# Mutating a nanobody against an MmcQ/YjbR family protein

The target is an MmcQ/YjbR family DNA-binding protein from Pseudoduganella ginsengisoli, or possibly one domain of it.

Target sequence: MNIEELKQWLRGFPEALETLHSEPTNILTYKVGGKTFAYFKTSEPERWRFSFRTTPDRFLELTGMPGVKPARYMGRYHWVTIVRVAQFQEDYLRELVQWSYDKALSQLSKAKQRAIGADSEAGQQ

Starting nanobody (VHH, 114 residues): QVQLVESGGGLVQVGGSLRLSCVVSGSITSLGRMGWYRQAPGKRREMVADIIGEDNIDYAGSVKGRFTISRDNAKKTSYLQMNNVKPEDTGVYYCRLIPHRVYWGQGTQVTVSS

Backbone model:
Amino acid sequence: MNIEELKQWLRGFPEALETLHSEPTNILTYKVGGKTFAYFKTSEPERWRFSFRTTPDRFLELTGMPGVKPARYMGRYHWVTIVRVAQFQEDYLRELVQWSYDKALSQLSKAKQRAIGADSEAGQQ
Amino acid sequence: QVQLVESGGGLVQVGGSLRLSCVVSGSITSLGRMGWYRQAPGKRREMVADIIGEDNIDYAGSVKGRFTISRDNAKKTSYLQMNNVKPEDTGVYYCRLIPHRVYWGQGTQVTVSS
Repeated sequence: MNIEELKQWLRGFPEALETLHSEPTNILTYKVGGKTFAYFKTSEPERWRFSFRTTPDRFLELTGMPGVKPARYMGRYHWVTIVRVAQFQEDYLRELVQWSYDKALSQLSKAKQRAIGADSEAGQQ
Repeated sequence: QVQLVESGGGLVQVGGSLRLSCVVSGSITSLGRMGWYRQAPGKRREMVADIIGEDNIDYAGSVKGRFTISRDNAKKTSYLQMNNVKPEDTGVYYCRLIPHRVYWGQGTQVTVSS
């Protein structure tokens, strides 16, 4: 999966908001209800490194792999950074990011949780 | 593709119990958010129960304490245990799944008789 394919897929999450933040952070964030579930670095030398939240157990496994690091400043919250997305196994990446989205969603109020997805894809069966 | 199949509906006496199941089939990497909705004739579809992950659970006020949602990720299945059913619980019950996009089942009829 290349970076443009990943961006397209991330925008497909229910109520996902893509936001570009310029200096000083230089990140492209994906949020649900104001909670970030994934982001890209947008400046050199780290451009297009991809970060998301994991479980404590997955954090330990992932950061032991080549090309996966604790996310800068966010490792204590079990965020990881994938250095080269195109070299990471696509189905596994989708699984991990889905969990990060679900975690962000679960942190919202019940009212916000109910509103998200309430009217999406009506009648698609 | 992904399909959701509800089962376990039918006729139940007031005060009785039913267990609904929703089996997910097809190519899917994660189950995501799962829920149960219901629709009575002439009414809007309403949320009954919802589960995000293992322990973030939400119930409609009208069913809290009587219904229980659960999931078995190994079987790709969601359950709705309906206890102490009332006539107002009559309707078509739909399973909903939101891994990355929204999927709905075809629905299963529950009819509560006195």

The site is mostly helical, taking in the target's Trp9, Gly12 and a series of residues from Glu95 to Glu121. Loops supply Phe13, Pro14, Ile116 and Gly117. Both chains are numbered sequentially, without an antibody numbering scheme.

All structures and outcomes here are computed, not measured, so real binding may differ. Each variant mutates the reference, the best nanobody so far, and is compared with it.

## Variant 1

What happens when Tyr103 in CDR3 is changed to Gln?

Result: Predicted affinity falls, so the starting design remains the reference. Neither side chain keeps a steady hold on the target, and the contacts leave the loss unexplained. The aromatic ring may help support the nanobody's own loop.

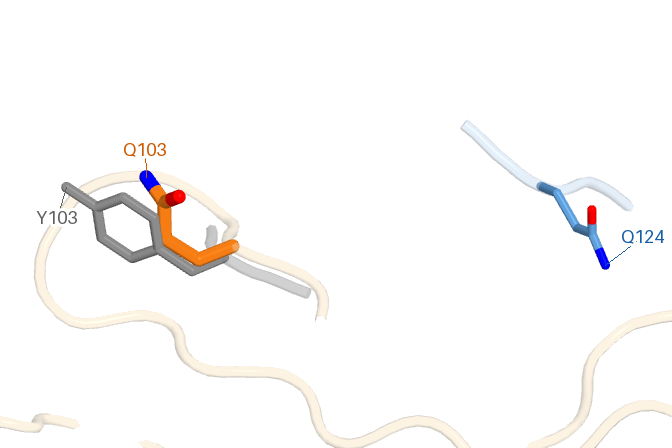
Tyr103 to Gln with the target's Gln124, showing the old side chain in gray, the new one in orange and target residues in blue. In every panel, a dashed line is a polar contact in that particular model; the text goes by what most predictions agree on, which may be fewer bonds.

## Variant 2

How does Ile52 to Trp, in CDR2, compare?

Result: It scores far below the reference and is dropped. Ile52 lies against the target's Asp102, Leu105, Ser106 and Gln113, whereas the Trp variant cannot be placed reliably on the target. The large, rigid ring probably does not fit this stretch of helix.

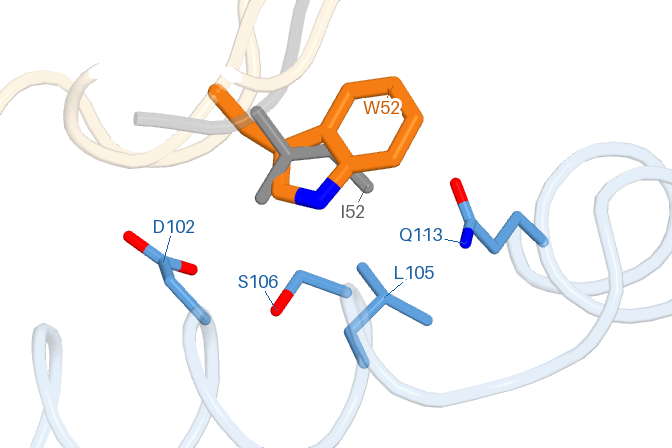
Ile52 to Trp, with the target's Asp102, Leu105, Ser106 and Gln113.

## Variant 3

What is the effect of Pro99 to Arg in CDR3?

Result: Predicted affinity rises, and this variant becomes the reference. Pro99 offers a backbone hydrogen bond to the target's Gln98. Arg99 instead rests against Gln98 and forms a salt bridge with the target's Glu95. Pairing these opposite charges seems to outweigh the packing lost in CDR1, where Thr29, Ser30 and Arg33 let go of the target's Asp91, Gln98 and Leu105, respectively.

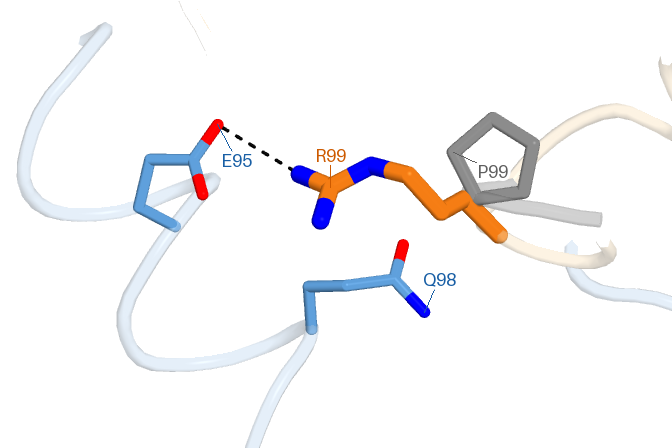
Pro99 to Arg, with the target's Glu95 and Gln98.

## Variant 4

Does Ile57 to Gln, in CDR2, make a difference?

Result: The mutation is predicted to be harmless, with no clear gain, and is not kept. Both residues hydrogen-bond to the target's Lys110 through their backbone, which a change of side chain can leave intact.

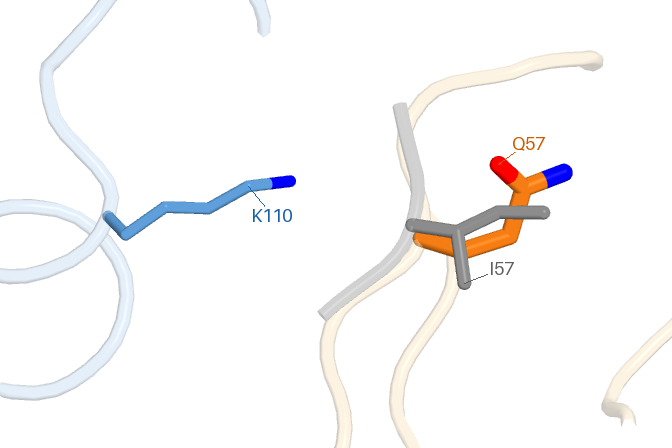
Ile57 to Gln, with the target's Lys110.

## Variant 5

What follows from Arg33 to Ile in CDR1 together with Val102 to Gln in CDR3?

Result: Predicted affinity is much lower, and both mutations are discarded. Arg33 lies along the target's Gln113 and hydrogen-bonds to its backbone, while Val102 only grazes the target's Gln124. The variant has no dependable modelled position. Because an Ile side chain cannot donate that bond, position 33 is the likelier cause, though the pair prevents a firm assignment.

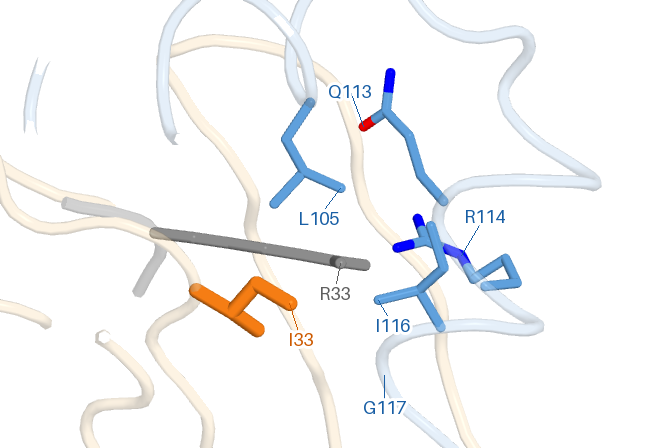
Arg33 to Ile, with the target's Leu105, Gln113, Arg114, Ile116 and Gly117.

## Variant 6

How does the nanobody fare with Ile52 to Lys and Val102 to Asn?

Result: The pair is predicted to be very harmful, so the reference stands. Once again the arrangement of the complex is uncertain. Val102 has little contact to lose, but Lys52 would put a charge where Ile meets the target's hydrophobic Leu105. Taken with variant 2, this suggests a need for a compact nonpolar side chain, although Asn102 may share the blame.

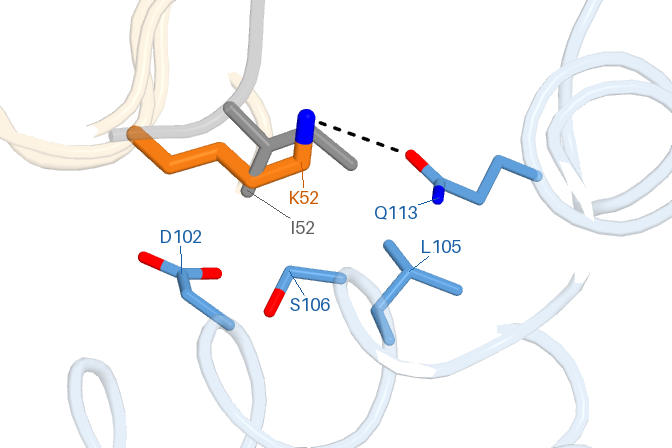
Ile52 to Lys, with the target's Asp102, Leu105, Ser106 and Gln113.

## Variant 7

What do Asp58 to Pro in CDR2 and Val102 to Ile do together?

Result: Predicted affinity falls sharply, and neither is retained. Asp58 packs against the target's Lys110 and forms a salt bridge with its Arg114, which Pro58 merely brushes. Nearby, the nanobody's Ile52 loses the target's Asp102, and Asn56 loses Ser106. Ile102 and Ile98 gain contact with the target's Pro14, and Ile102 with Ser120 too. Losing the charge and constraining the backbone at position 58 plausibly outweigh these gains.

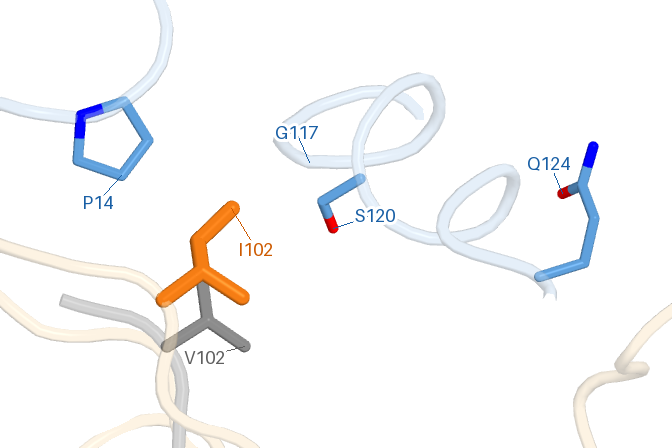
Val102 to Ile, with the target's Pro14, Gly117, Ser120 and Gln124.

## Variant 8

What does Ile57 to Leu change?

Result: Predicted affinity is about level, and Ile stays. The backbone hydrogen bond to the target's Lys110 persists, again suggesting that the main chain does the work here.

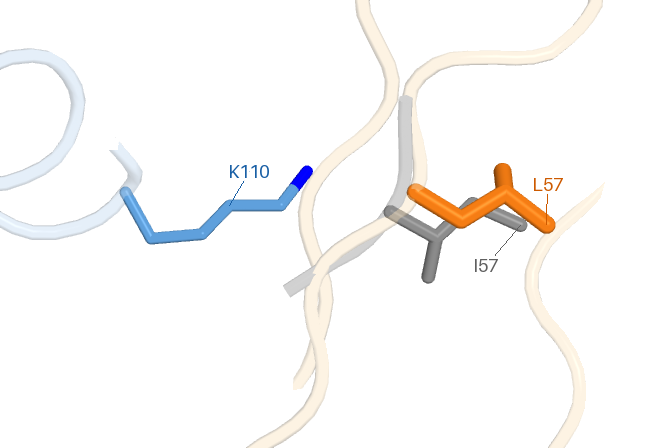
Ile57 to Leu, with the target's Lys110.

## Variant 9

What comes of Gly53 to Ile in CDR2 plus Ile98 to Phe in CDR3?

Result: The variant scores above the reference and replaces it, carrying both mutations forward. Gly53 has no lasting contact, whereas Ile53 leans on the target's Ser106. Ile98 only skims the target's Pro14, Gln98 and Gly117, but Phe98 settles against Pro14, Tyr101, Leu105, Ile116, Gly117 and Ser120. A broad aromatic ring appears to suit this largely nonpolar patch, though either mutation could contribute.

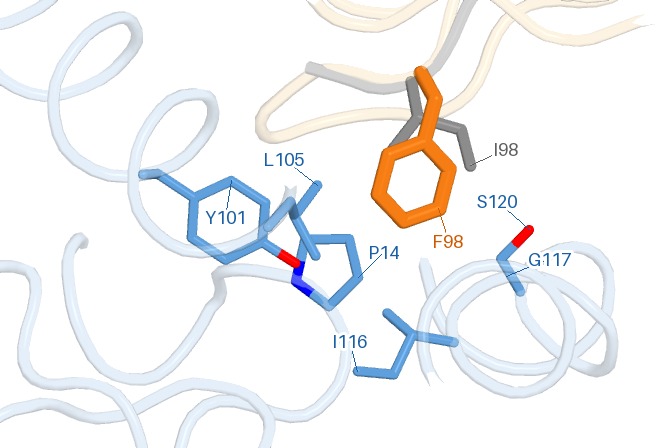
Ile98 to Phe, with the target's Pro14, Tyr101, Leu105, Ile116, Gly117 and Ser120.

## Variant 10

How do Asn56 to Ser in CDR2 and Phe98 to Pro affect the design?

Result: Predicted affinity is far lower, leaving the reference in place. Ser56 still touches the target's Ser106 but lacks Asn's hydrogen bonds to that residue's backbone, Lys110 and Gln113. Pro98 gives up the ring's packing altogether, and the neighboring Arg99 and His100 lose their salt bridge and backbone hydrogen bond to the target's Glu95 and Gln98, respectively. Some new CDR1 packing apparently cannot offset losses in both other loops.

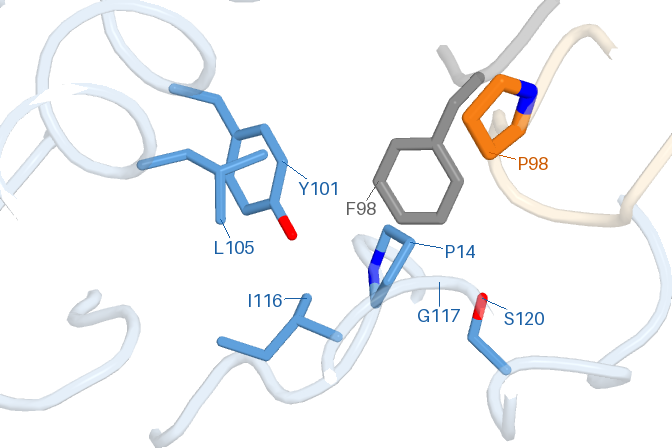
Phe98 to Pro, with the target's Pro14, Tyr101, Leu105, Ile116, Gly117 and Ser120.

## Variant 11

What happens with Phe98 to Val alone?

Result: This mutation is predicted to be harmful, so Phe stays. Val makes only glancing contact with the target's Pro14 and Gln98. The nanobody's Arg33 picks up the target's Leu105, but Asn56 loses hydrogen bonds to Lys110 and Gln113, and His100 loses one to Trp9. This single change isolates position 98 and suggests that being hydrophobic is not enough: the side chain must also span the patch.

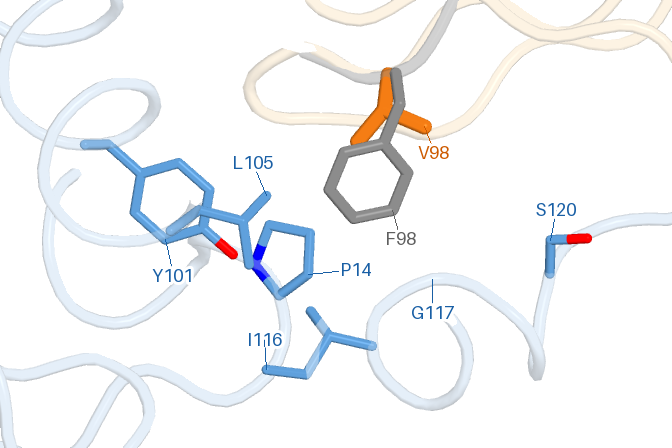
Phe98 to Val, with the target's Pro14, Tyr101, Leu105, Ile116, Gly117 and Ser120.

## Variant 12

Does Ser30 to Asp, in CDR1, shift the outcome?

Result: Predicted affinity hardly moves, and the reference is unchanged. Both residues sit at the fringe of the target's Glu95, perhaps too loosely for like charges to matter. The nanobody's Thr29 loses a hydrogen bond to Glu95 at no evident cost.

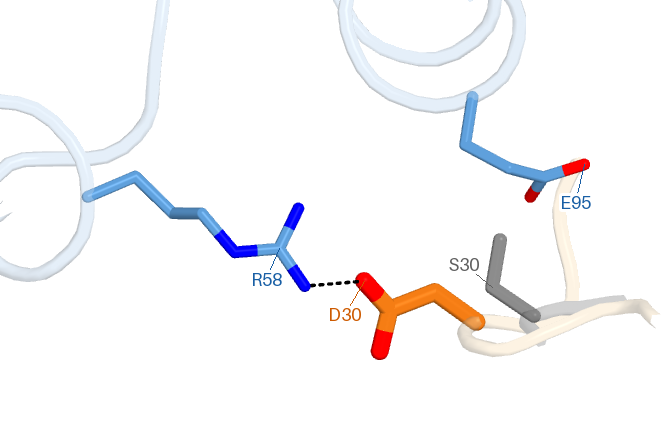
Ser30 to Asp, with the target's Arg58 and Glu95.

## Variant 13

What is the outcome when Asn56 to Asp accompanies Phe98 to Val?

Result: The pair scores below the reference and is set aside. Asp56 forms a salt bridge with the target's Lys110 and keeps contact with Ser106 and Gln113, but loses the bond to Ser106's backbone. Val98 again leaves the nonpolar patch mostly uncovered. Since Val98 alone lowers predicted affinity, it could account for this loss, and the new salt bridge does not make up for it.

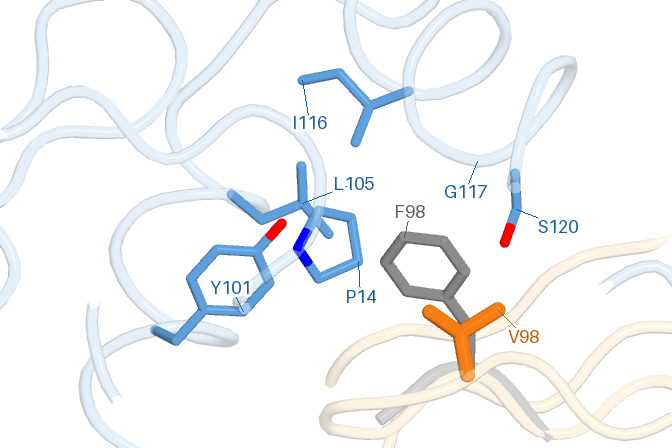
Phe98 to Val, with the target's Pro14, Tyr101, Leu105, Ile116, Gly117 and Ser120.

## Variant 14

What does Gly32 to Ala, in CDR1, bring?

Result: It is predicted to be harmless, but no better, and Gly is retained. Gly32 just reaches the target's Asp102, while Ala's methyl group rests on the target's Gln98. The nanobody's Ser30 also gains a hydrogen bond to the target's Glu95. These additions may be too small to register.

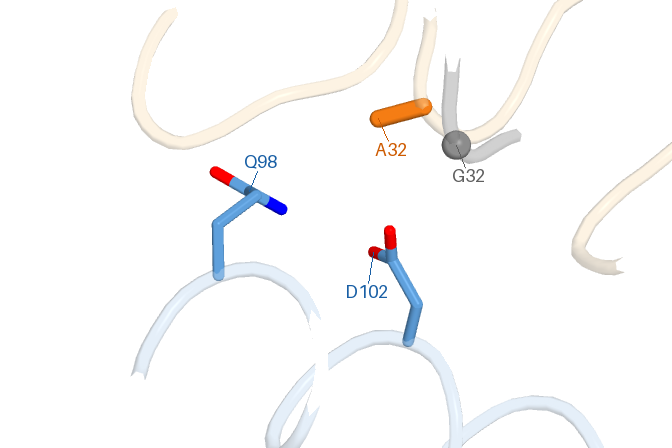
Gly32 to Ala, with the target's Gln98 and Asp102.

## Variant 15

How does Arg96 to Lys with Val102 to Phe, both in CDR3, compare?

Result: Predicted affinity is essentially unchanged, and neither mutation is adopted. Lys96 keeps Arg's hydrogen bond to the backbone of the target's Gly117 and adds a salt bridge with Asp119. Position 102 trades packing on the target's Ser120 for Pro14 and Gly117. Meanwhile, the nanobody's Phe98 loses Pro14, and Asn56 loses its bonds to the target's Lys110 and Gln113. The gains and losses may cancel.

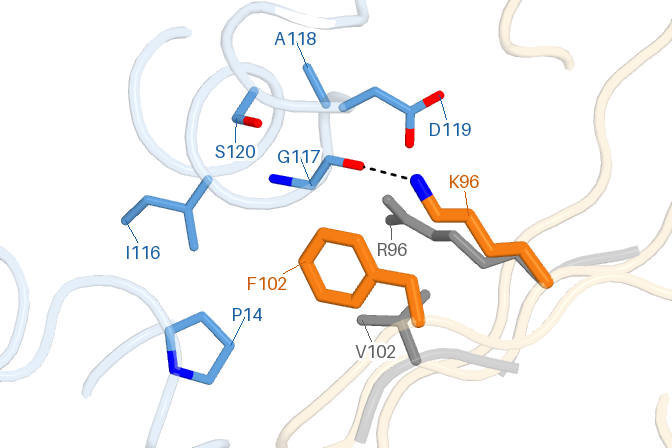
Val102 to Phe and Arg96 to Lys, with the target's Pro14, Gly117, Asp119 and Ser120.

## Variant 16

What does Ile57 to Gln do in the present reference, which carries Ile53, Phe98 and Arg99?

Result: It is predicted to be helpful and is kept. The backbone hydrogen bond to the target's Lys110 is the same as before. Elsewhere, the nanobody's Arg96 gains a hydrogen bond to the target's Ser120, and Ile52 loses contact with Asp102. These contacts do not clearly explain the gain. As the same mutation is neutral in variant 4, its benefit may depend on the surrounding sequence or reflect variation between predictions.

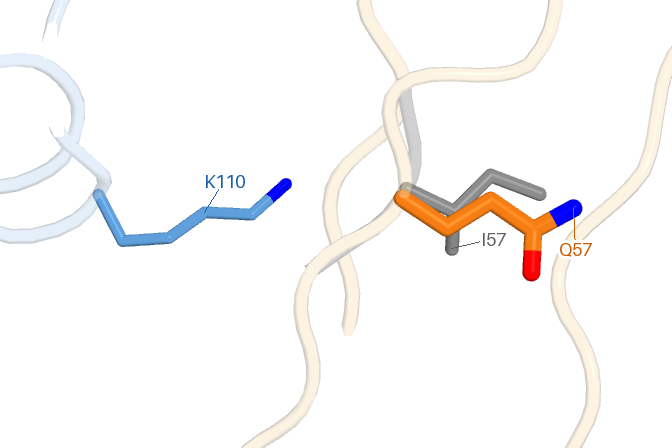
Ile57 to Gln, with the target's Lys110.

## The final design

The best design is variant 16, which combines Gly53 to Ile, Ile57 to Gln, Ile98 to Phe and Pro99 to Arg. Its predicted affinity is much higher than that of the starting nanobody, and its interface is modelled with confidence.

Final sequence: QVQLVESGGGLVQVGGSLRLSCVVSGSITSLGRMGWYRQAPGKRREMVADIIIEDNQDYAGSVKGRFTISRDNAKKTSYLQMNNVKPEDTGVYYCRLFRHRVYWGQGTQVTVSS

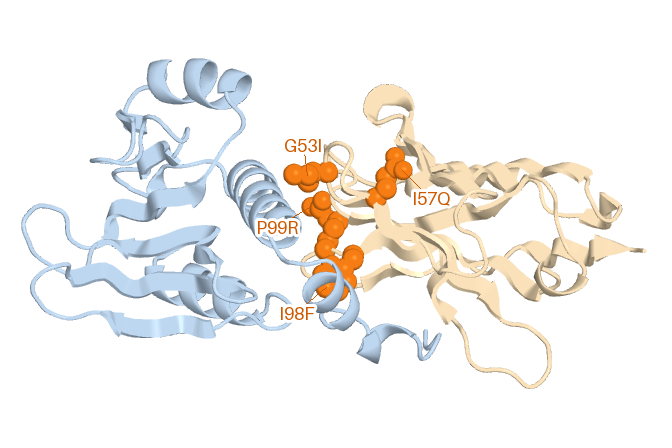
The whole final complex, with the target in pale blue, the nanobody in pale orange and side chains that differ from the start as orange spheres.

## What this target wants from a binder

In CDR3, the predictions favor a large aromatic residue at position 98, covering the target's Pro14, Tyr101, Leu105 and Ile116, and Arg at 99 opposite the target's Glu95. The nanobody's His100 packs and hydrogen-bonds at the target's Trp9, though no variant tests it.

In CDR2, they favor compact, nonpolar Ile52 against the target's Leu105. Ile53, introduced only alongside Phe98, ends up against the target's Trp99, Asp102 and Lys103. Polar Asn56 and acidic Asp58 complement the target's Lys110 and Arg114, while Arg33 in CDR1 bonds to the backbone of the target's Gln113 and Ile116. The evidence for these three nanobody residues comes only from paired mutations. Position 57 binds through its backbone and accepts Ile, Leu or Gln, with Gln favored in the final setting.

The predictions argue against Trp at the nanobody's position 52, Val at 98 and Gln at 103. With less certainty, they also discourage Lys at 52, Ile at 33 and Pro at 58 or 98.